The target was Hypp759, a protein from Branchiostoma, and the sequence used may represent one domain of it. The binding site comprised helical segments and adjoining loops, with both hydrophobic and charged side chains.

Target sequence: MCVLKKNNFDSVLKVEIVDSRGQTVRCRKSLLYGQSEFFREKFAKQAIQTEEKTVVTLGEGIRAEDLRSLLEMLKKGRVSSDISKVFRVASVAKKLRFQTALALCRERVLLELGENNCASIARTAHLLNLPDLENAALEFAPNNVNWK

Starting 81-residue minibinder: MSSRRVYAVVRILKESEDKVTVQLSGDGDEPVEVRVSRDASLREIREELRRRLGPSVGDREVRRAAVRVKIRLERLARARQ

In silico complex, binder last:
Amino acid sequence: MCVLKKNNFDSVLKVEIVDSRGQTVRCRKSLLYGQSEFFREKFAKQAIQTEEKTVVTLGEGIRAEDLRSLLEMLKKGRVSSDISKVFRVASVAKKLRFQTALALCRERVLLELGENNCASIARTAHLLNLPDLENAALEFAPNNVNWK
Amino acid sequence: MSSRRVYAVVRILKESEDKVTVQLSGDGDEPVEVRVSRDASLREIREELRRRLGPSVGDREVRRAAVRVKIRLERLARARQ
């Protein structure tokens, strides 16, 4: 018989993250602290309460679903093959300053670049305020090559 | 009938504070070495590859190879932190 032991300290080591629609993500504070400047700053400003559950509310435009995908990507080291999902995760990673996650998303998008999609990728990166990725997509284009 | 060269394998050979020597290799071709800035843009890598690979390699292959080099440079930069 296998008995799962519930650790009372899990509530101190974990955080509940709530988006504007009430959807939630639960994870360890240590993951967020190591990966996100936003959460690092958030935890530094909160009162020191060692016995109460930590709750962080996300601002408008940040979906818990996309944050969950971001954290899963970091845990598994694998990026979705769905480029629109990659862009949603990249947008959250930028807003919450997950630099490693943003780099993973950038690599995945760069690998997708082709003549048929570089303009669309550049436009999406522009709309999401990802200027480094926008520039890379524009630099991929075959036109305007000036050979000396 | 027509043959297309593909440089799918990218390896870091040497690095200094500001430059990185990268090897590209593919099926049946001799490896090619390029030296680029550690923070080179995709355009700069593409221009250097165009010079090194010559006119026999199509522009599409040069562009794709440049992306692979850029990714390796970015990974190298992250690993040094």
């Amino acid at each position: 018989m296998c008995v799962l032991k519930k650790n009372n300290f899990d509530s101190v080591l974990k955080v509940e993250i709530v988006d504007s629609r009430g959807q939630t993500v639960r994870c360890r504070k240590s993951l967020l602290y190591g990966q996100s400047e936003f959460f690092r700053e958030k935890f530094a400003k909160q009162a020191i309460q060692t016995e109460e559950k930590t709750v962080v509310t996300l601002g408008e435009g940040i979906r818990a679903e996309d944050l969950r995908s971001l954290l899963e990507m970091l845990k598994k080291g694998r990026v979705s093959s769905d480029i629109s999902k990659v862009f949603r995760v990249a947008s959250v990673a930028k807003k919450l300053r997950f630099q490693t996650a943003l780099a993973l998303c950038r690599e995945r998008v760069l690998l997708e670049l082709g003549e048929n999609n570089c303009a669309s990728i550049a436009r999406t990166a522009h709309l999401l305020n990802l200027p480094d990725l926008e520039n890379a997509a524009l630099e991929f284009a075959p036109n305007n090559v000036n050979w000396k | 009938m027509s043959s297309r060269r593909v440089y799918a394998v990218v390896r870091i050979l040497k690095e200094s504070e500001d430059k990185v020597t990268v090897q590209l290799s593919g099926d049946g071709d001799e490896p090619v070495e390029v030296r680029v800035s550690r923070d080179a843009s995709l355009r700069e890598i593409r221009e250097e590859l165009r010079r090194r690979l010559g006119p026999s390699v199509g522009d599409r292959e040069v562009r794709r190879a440049a992306v692979r080099v850029k990714i390796r440079l970015e990974r190298l930069a992250r690993a040094r932190q």

All structures and binding effects described here were computed, and would have to be confirmed by experiment.

Initially, L42, R43 and R46 in binder helix 1 engaged the target's E139–A141 segment, and binder R50 lay against target W147. In binder helix 2, R63, V67 and I71 covered a surface including target L110, L111, E115 and F140, while binder E74, R75 and R78 formed salt bridges with target R106 or E107. Each trial mutated the working design, meaning the best binder up to that point.

Trial 1 introduced E47R, and computationally the variant compared favorably with the starting design. Neither side chain at this helix 1 position made a lasting target contact, so the contacts did not explain the gain. E47R was carried forward.

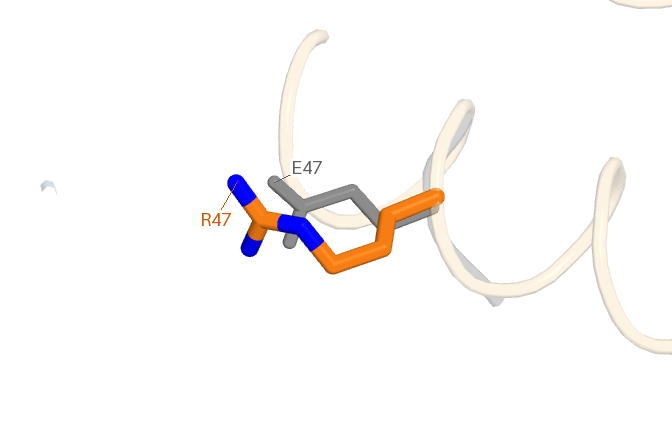
Binder E47R, with no target residue near enough to draw; close-ups show old side chains in gray, new ones in orange and target residues in blue. These views use one predicted model apiece and draw its polar contacts as dashes; the discussion ignores those that don't recur across predictions.

In trial 2, the R60I/E74P variant's predicted affinity sank far below the working design's. In helix 2, R60 had made no stable contact, whereas E74 had paired with target R106. The variant could not be placed reliably on the target, possibly because proline disrupted the helix, and was discarded.

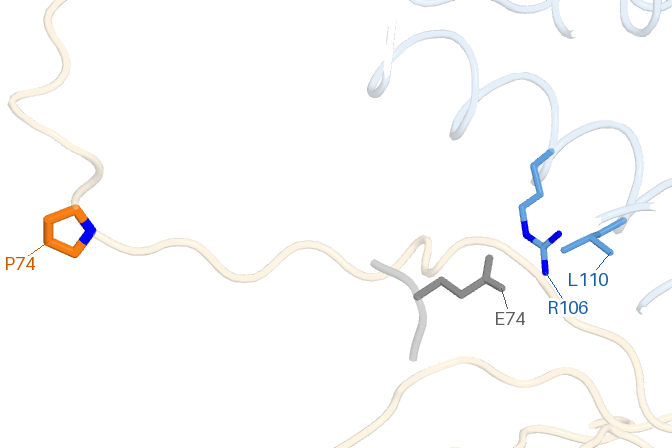
Binder E74P, overlaid on the earlier pose beside target R106 and L110.

With A8E, S37R, G58P and E74N in trial 3, modelled binding came out stronger than for the working design. N74 gave up the salt bridge to target R106 and only grazed target L110, while binder L42 gained packing against target A136. Strand positions 8 and 37 and loop position 58 stayed off the interface. The salt bridge thus seemed dispensable, although no single mutation could be credited. All four were retained.

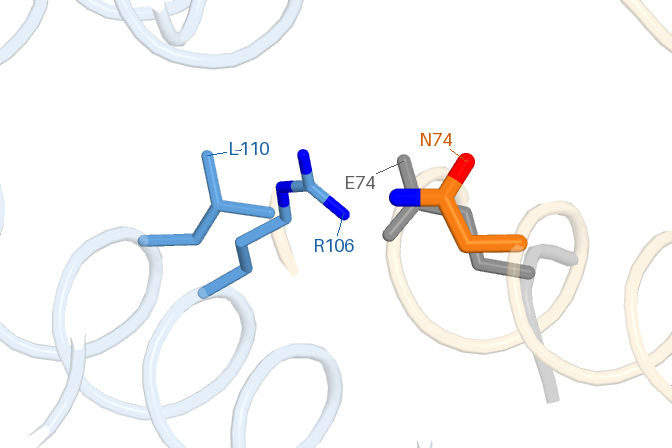
Binder E74N with target R106 and L110.

When S41N and R78F were made in trial 4, predicted affinity climbed. Loop residue N41 rested against target E139, which serine had only brushed. In helix 2, F78 exchanged a salt bridge with target E107 for broader packing across Q99, T100 and A103, a helical patch that may suit a flat ring. Binder R43 lost its backbone hydrogen bond and salt bridge to target E139. Both mutations were kept, their separate contributions unresolved.

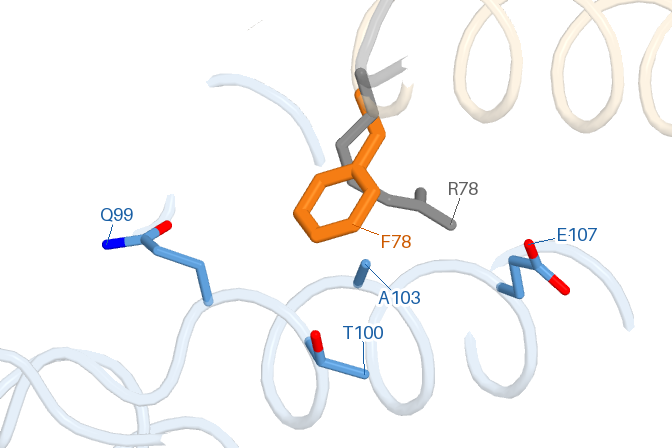
Binder R78F with target Q99, T100, A103 and E107.

Trial 5 combined R43Q, R63K, R68P and R75K, which were predicted to be highly unfavorable. Binder R43 had hydrogen-bonded to the backbone of target L138, and R63 and R75 had paired with target E115 and E107. No dependable complex emerged. The lysines preserved charge, making the proline within helix 2 a plausible but unproven cause, even though R68 had lacked a stable contact.

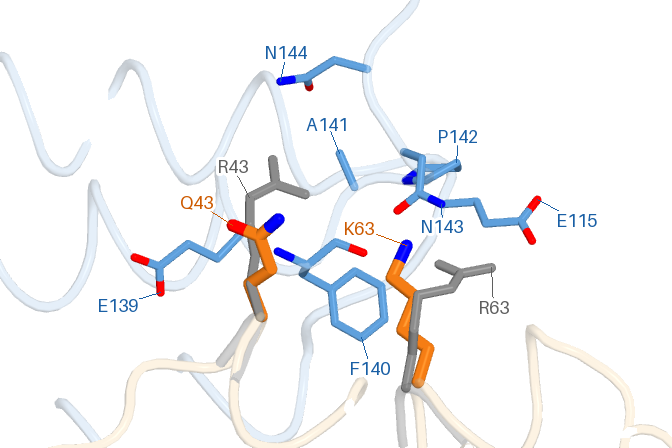
Binder R63K and R43Q, overlaid on the earlier pose near target E115 and E139–N144.

With L42E in trial 6, the modelled binder appeared to bind far less tightly than the working design. L42 in helix 1 had packed against target E139 and F140 and made a backbone hydrogen bond to E139. The variant had no well-defined placement, probably because it replaced hydrophobic packing with a negative charge beside that target glutamate.

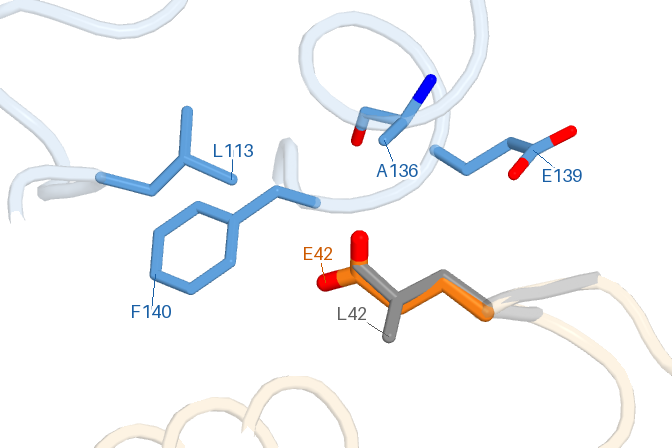
Binder L42E, overlaid on the earlier pose near target L113, A136, E139 and F140.

Computationally, the trial 7 binder carrying R63I, V67W, R75L and F78R compared very unfavorably with the working design. These helix 2 mutations removed the charged partners of target E115 and E107, enlarged the valine facing target L110 and F140, and replaced the ring lying on Q99, T100 and A103. The binding geometry was uncertain, and the individual effects could not be separated.

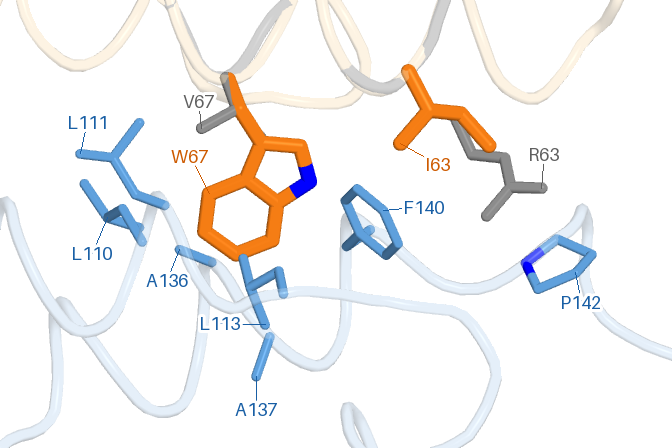
Binder V67W and R63I, overlaid on the earlier pose near target L110, L111, L113 and F140.

In trial 8, the N41S/P58G/N74E/F78R variant's predicted affinity fell below the working design's. These reversions restored salt bridges from binder E74 and R78 to target R106 and E107, but reduced packing on target E139, Q99 and T100; position 58 remained out of contact. Binder R63 also gained a hydrogen bond to the backbone of target F140, and V67 reached target L111. The added interactions apparently did not make up for what was given up.

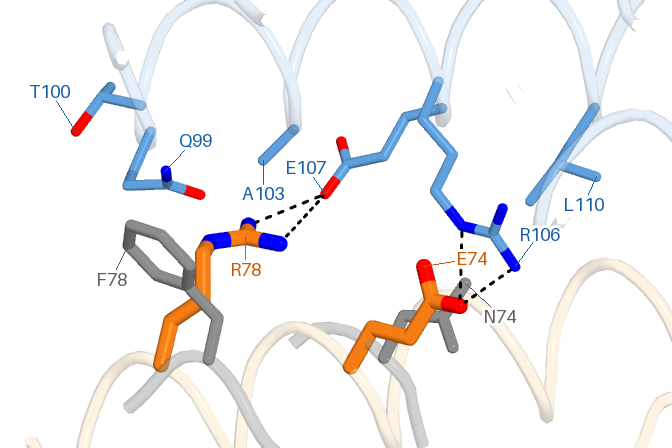
Binder F78R and N74E with target Q99, T100, A103, R106, E107 and L110.

With R43I and V67A in trial 9, computed binding came out much weaker. I43 still lay against target E139 but lost the hydrogen bond to the L138 backbone. A67 only skimmed target L110, where valine had packed against both L110 and F140. The binder shifted, bringing R68 onto target L111, while L42 lost its packing on E139 and F140, and R46 its hydrogen bond to E139. Together the mutations seemed to loosen the hold of both helices.

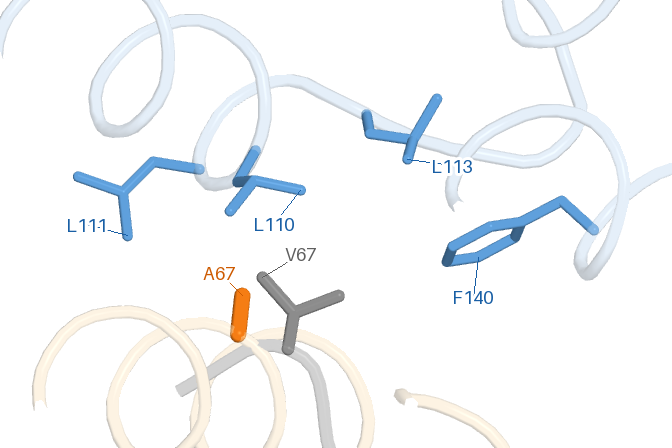
Binder V67A with target L110, L111, L113 and F140.

When S16E, N41S, L42P and F78R were made in trial 10, predicted affinity dropped sharply. P42 touched target A136 but lost leucine's packing on E139 and F140 and its backbone hydrogen bond, consistent with proline lacking an amide hydrogen. S41 and R78 packed less extensively than the residues they replaced, and loop position 16 stayed out of contact. A restored salt bridge to target E107 and new contacts from binder R43, R63 and R64 evidently did not compensate.

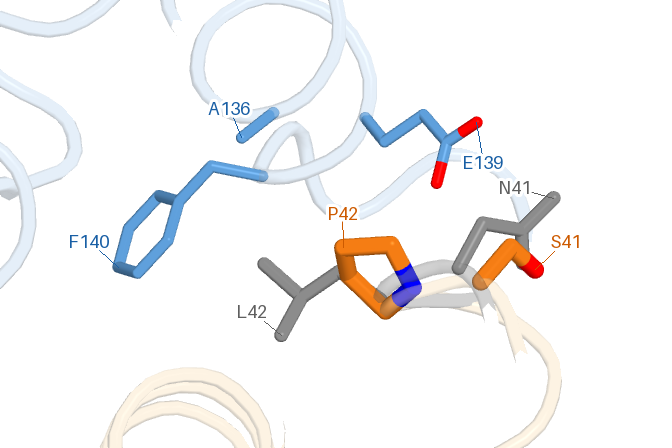
Binder L42P and N41S with target A136, E139 and F140.

Trial 11 combined R43P, R46W, R63Y and F78I, with an unfavorable predicted effect. Binder R43 and R46 had hydrogen-bonded to the target backbone along L138–A141, and R63 had paired with target E115. None of their replacements held a contact, and the binder adopted a different pose, with I78 against target P131 and D132. This suggested that the arginines collectively helped set its orientation.

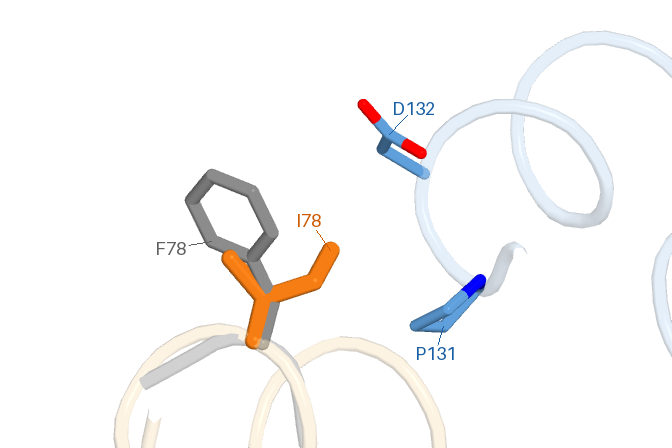
Binder F78I near target P131 and D132, with the earlier binder overlaid on the new pose.

With I71F in trial 12, the binder appeared in the prediction to bind much less tightly. I71 in helix 2 had fitted against target E107, L110 and L111, and the variant yielded no credible arrangement. Since both side chains are hydrophobic, the ring's size or shape was the likely problem.

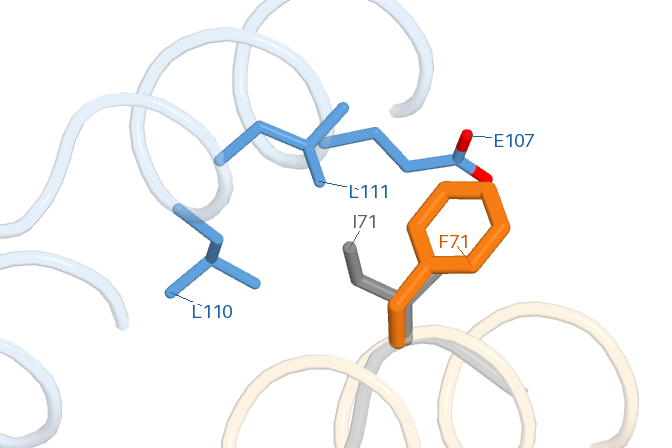
Binder I71F, overlaid on the earlier pose near target E107, L110 and L111.

Computationally, the trial 13 binder carrying L42F and R63K compared unfavorably with the working design. F42 packed against target A136, E139 and F140 without the former backbone hydrogen bond, while K63 kept the salt bridge to target E115 and bonded to the F140 backbone. The pose shifted, separating binder N41 from target E139 and breaking R46's hydrogen bonds to target F140 and A141. The larger ring may have displaced helix 1, although it was not tested alone.

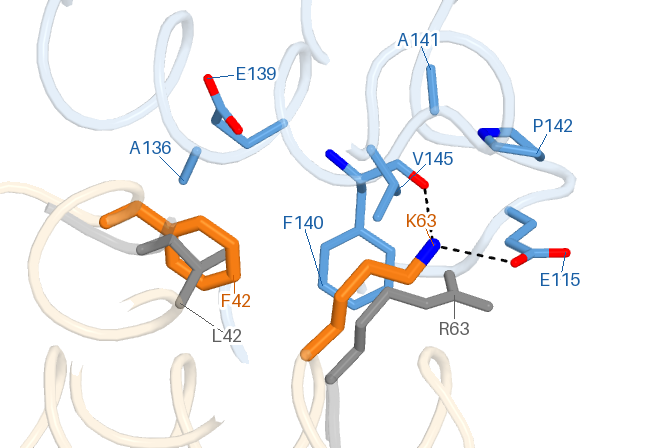
Binder R63K and L42F with target E115, A136, E139, F140 and A141.

In trial 14, the E8A/L42P variant's expected affinity sank far below the working design's. Strand residue E8 had been off the interface, whereas L42 had held target E139 and F140. No reliable complex was obtained. As in trial 10, proline at position 42 was the likeliest cause.

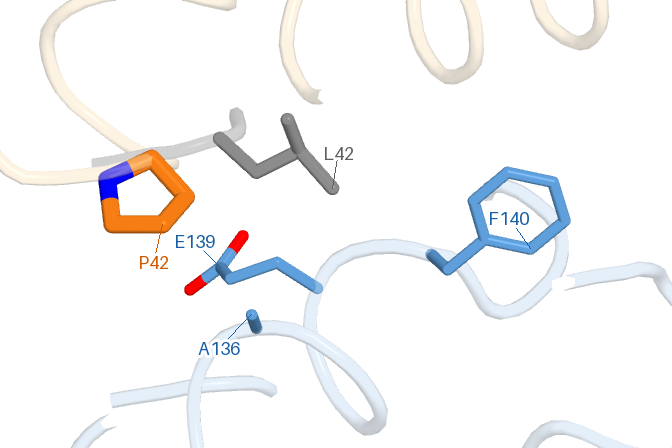
Binder L42P with target A136, E139 and F140.

With R68Q in trial 15, predicted binding came out weaker. R68 in helix 2 had no persistent target contact, and glutamine only brushed target L111. The contacts offered no clear explanation, although positive charge near this glutamate-rich site might have helped.

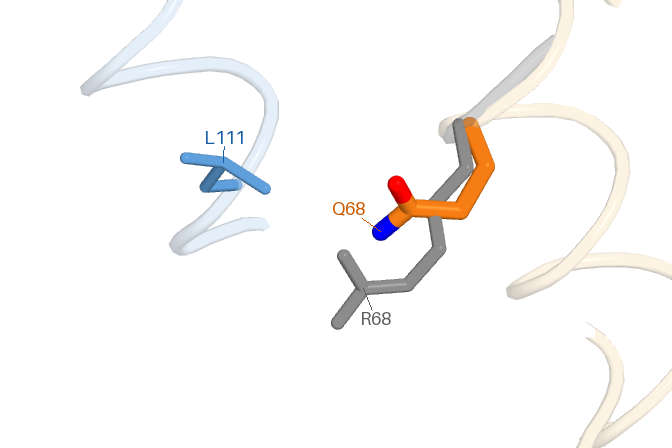
Binder R68Q with target L111.

When R68W, I71F, R75M and F78Q were made in trial 16, computed affinity fell steeply. The mutations added bulk to helix 2, removed the charge paired with target E107 and took the ring away from target Q99, T100 and A103. The binder's position could not be established. I71F alone had produced a similar result and may have been sufficient here.

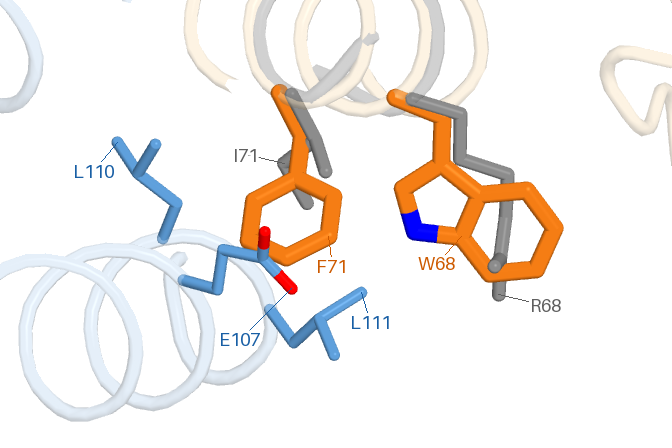
Binder I71F and R68W, overlaid on the earlier pose near target E107, L110 and L111.

Trial 17 paired R63I with V67W, a combination predicted to be strongly unfavorable. Both original residues had contacted target F140, with R63 also bridging to E115 and V67 lying against L110. As in trial 7, no trustworthy pose resulted, now without any change at binder positions 75 and 78. Loss of the salt bridge, crowding by tryptophan or both could have been responsible.

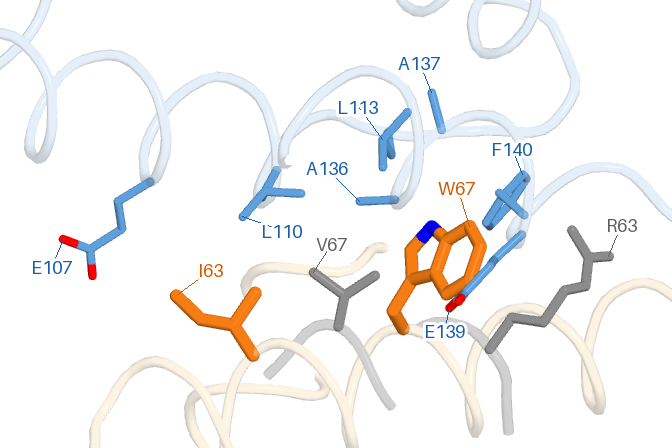
Binder R63I and V67W with target L110, L113, A136 and F140.

The best design overall was that from trial 4, which carried A8E, S37R, S41N, E47R, G58P, E74N and R78F. It was predicted to bind far better than the starting design, through a confidently modelled interface.

Final sequence: MSSRRVYEVVRILKESEDKVTVQLSGDGDEPVEVRVRRDANLREIRRELRRRLGPSVPDREVRRAAVRVKIRLNRLAFARQ

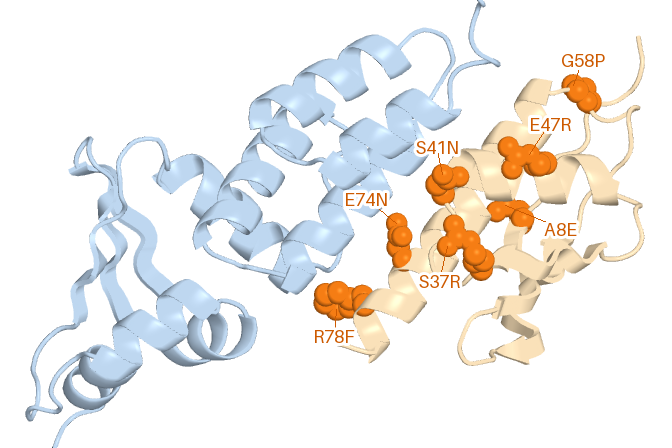
The final complex, with the target in pale blue, the binder in pale orange and side chains that differ from the start as orange spheres.

The predictions favored a binder that held the target's L138–A141 segment with helix 1, using leucine at position 42 for packing and a backbone hydrogen bond, and arginines at 43 and 46 to bond to the target backbone. On helix 2, they favored compact branched side chains, V67 and I71, against target L110, L111 and F140, flanked by R63 and R75 paired with target E115 and E107. At the edges, binder N41 on target E139 and F78 on target Q99, T100 and A103 were jointly preferred, and salt bridges from binder positions 74 and 78 appeared unnecessary. Arginine was also preferred at binder positions 47 and 68, despite making no stable contact. The clearest changes to avoid were an acid at 42 and phenylalanine at 71. Combined mutations further argued against proline in either helix, a ring at 42, a much larger or smaller residue at 67, and loss of the arginines at 43, 46 and 63.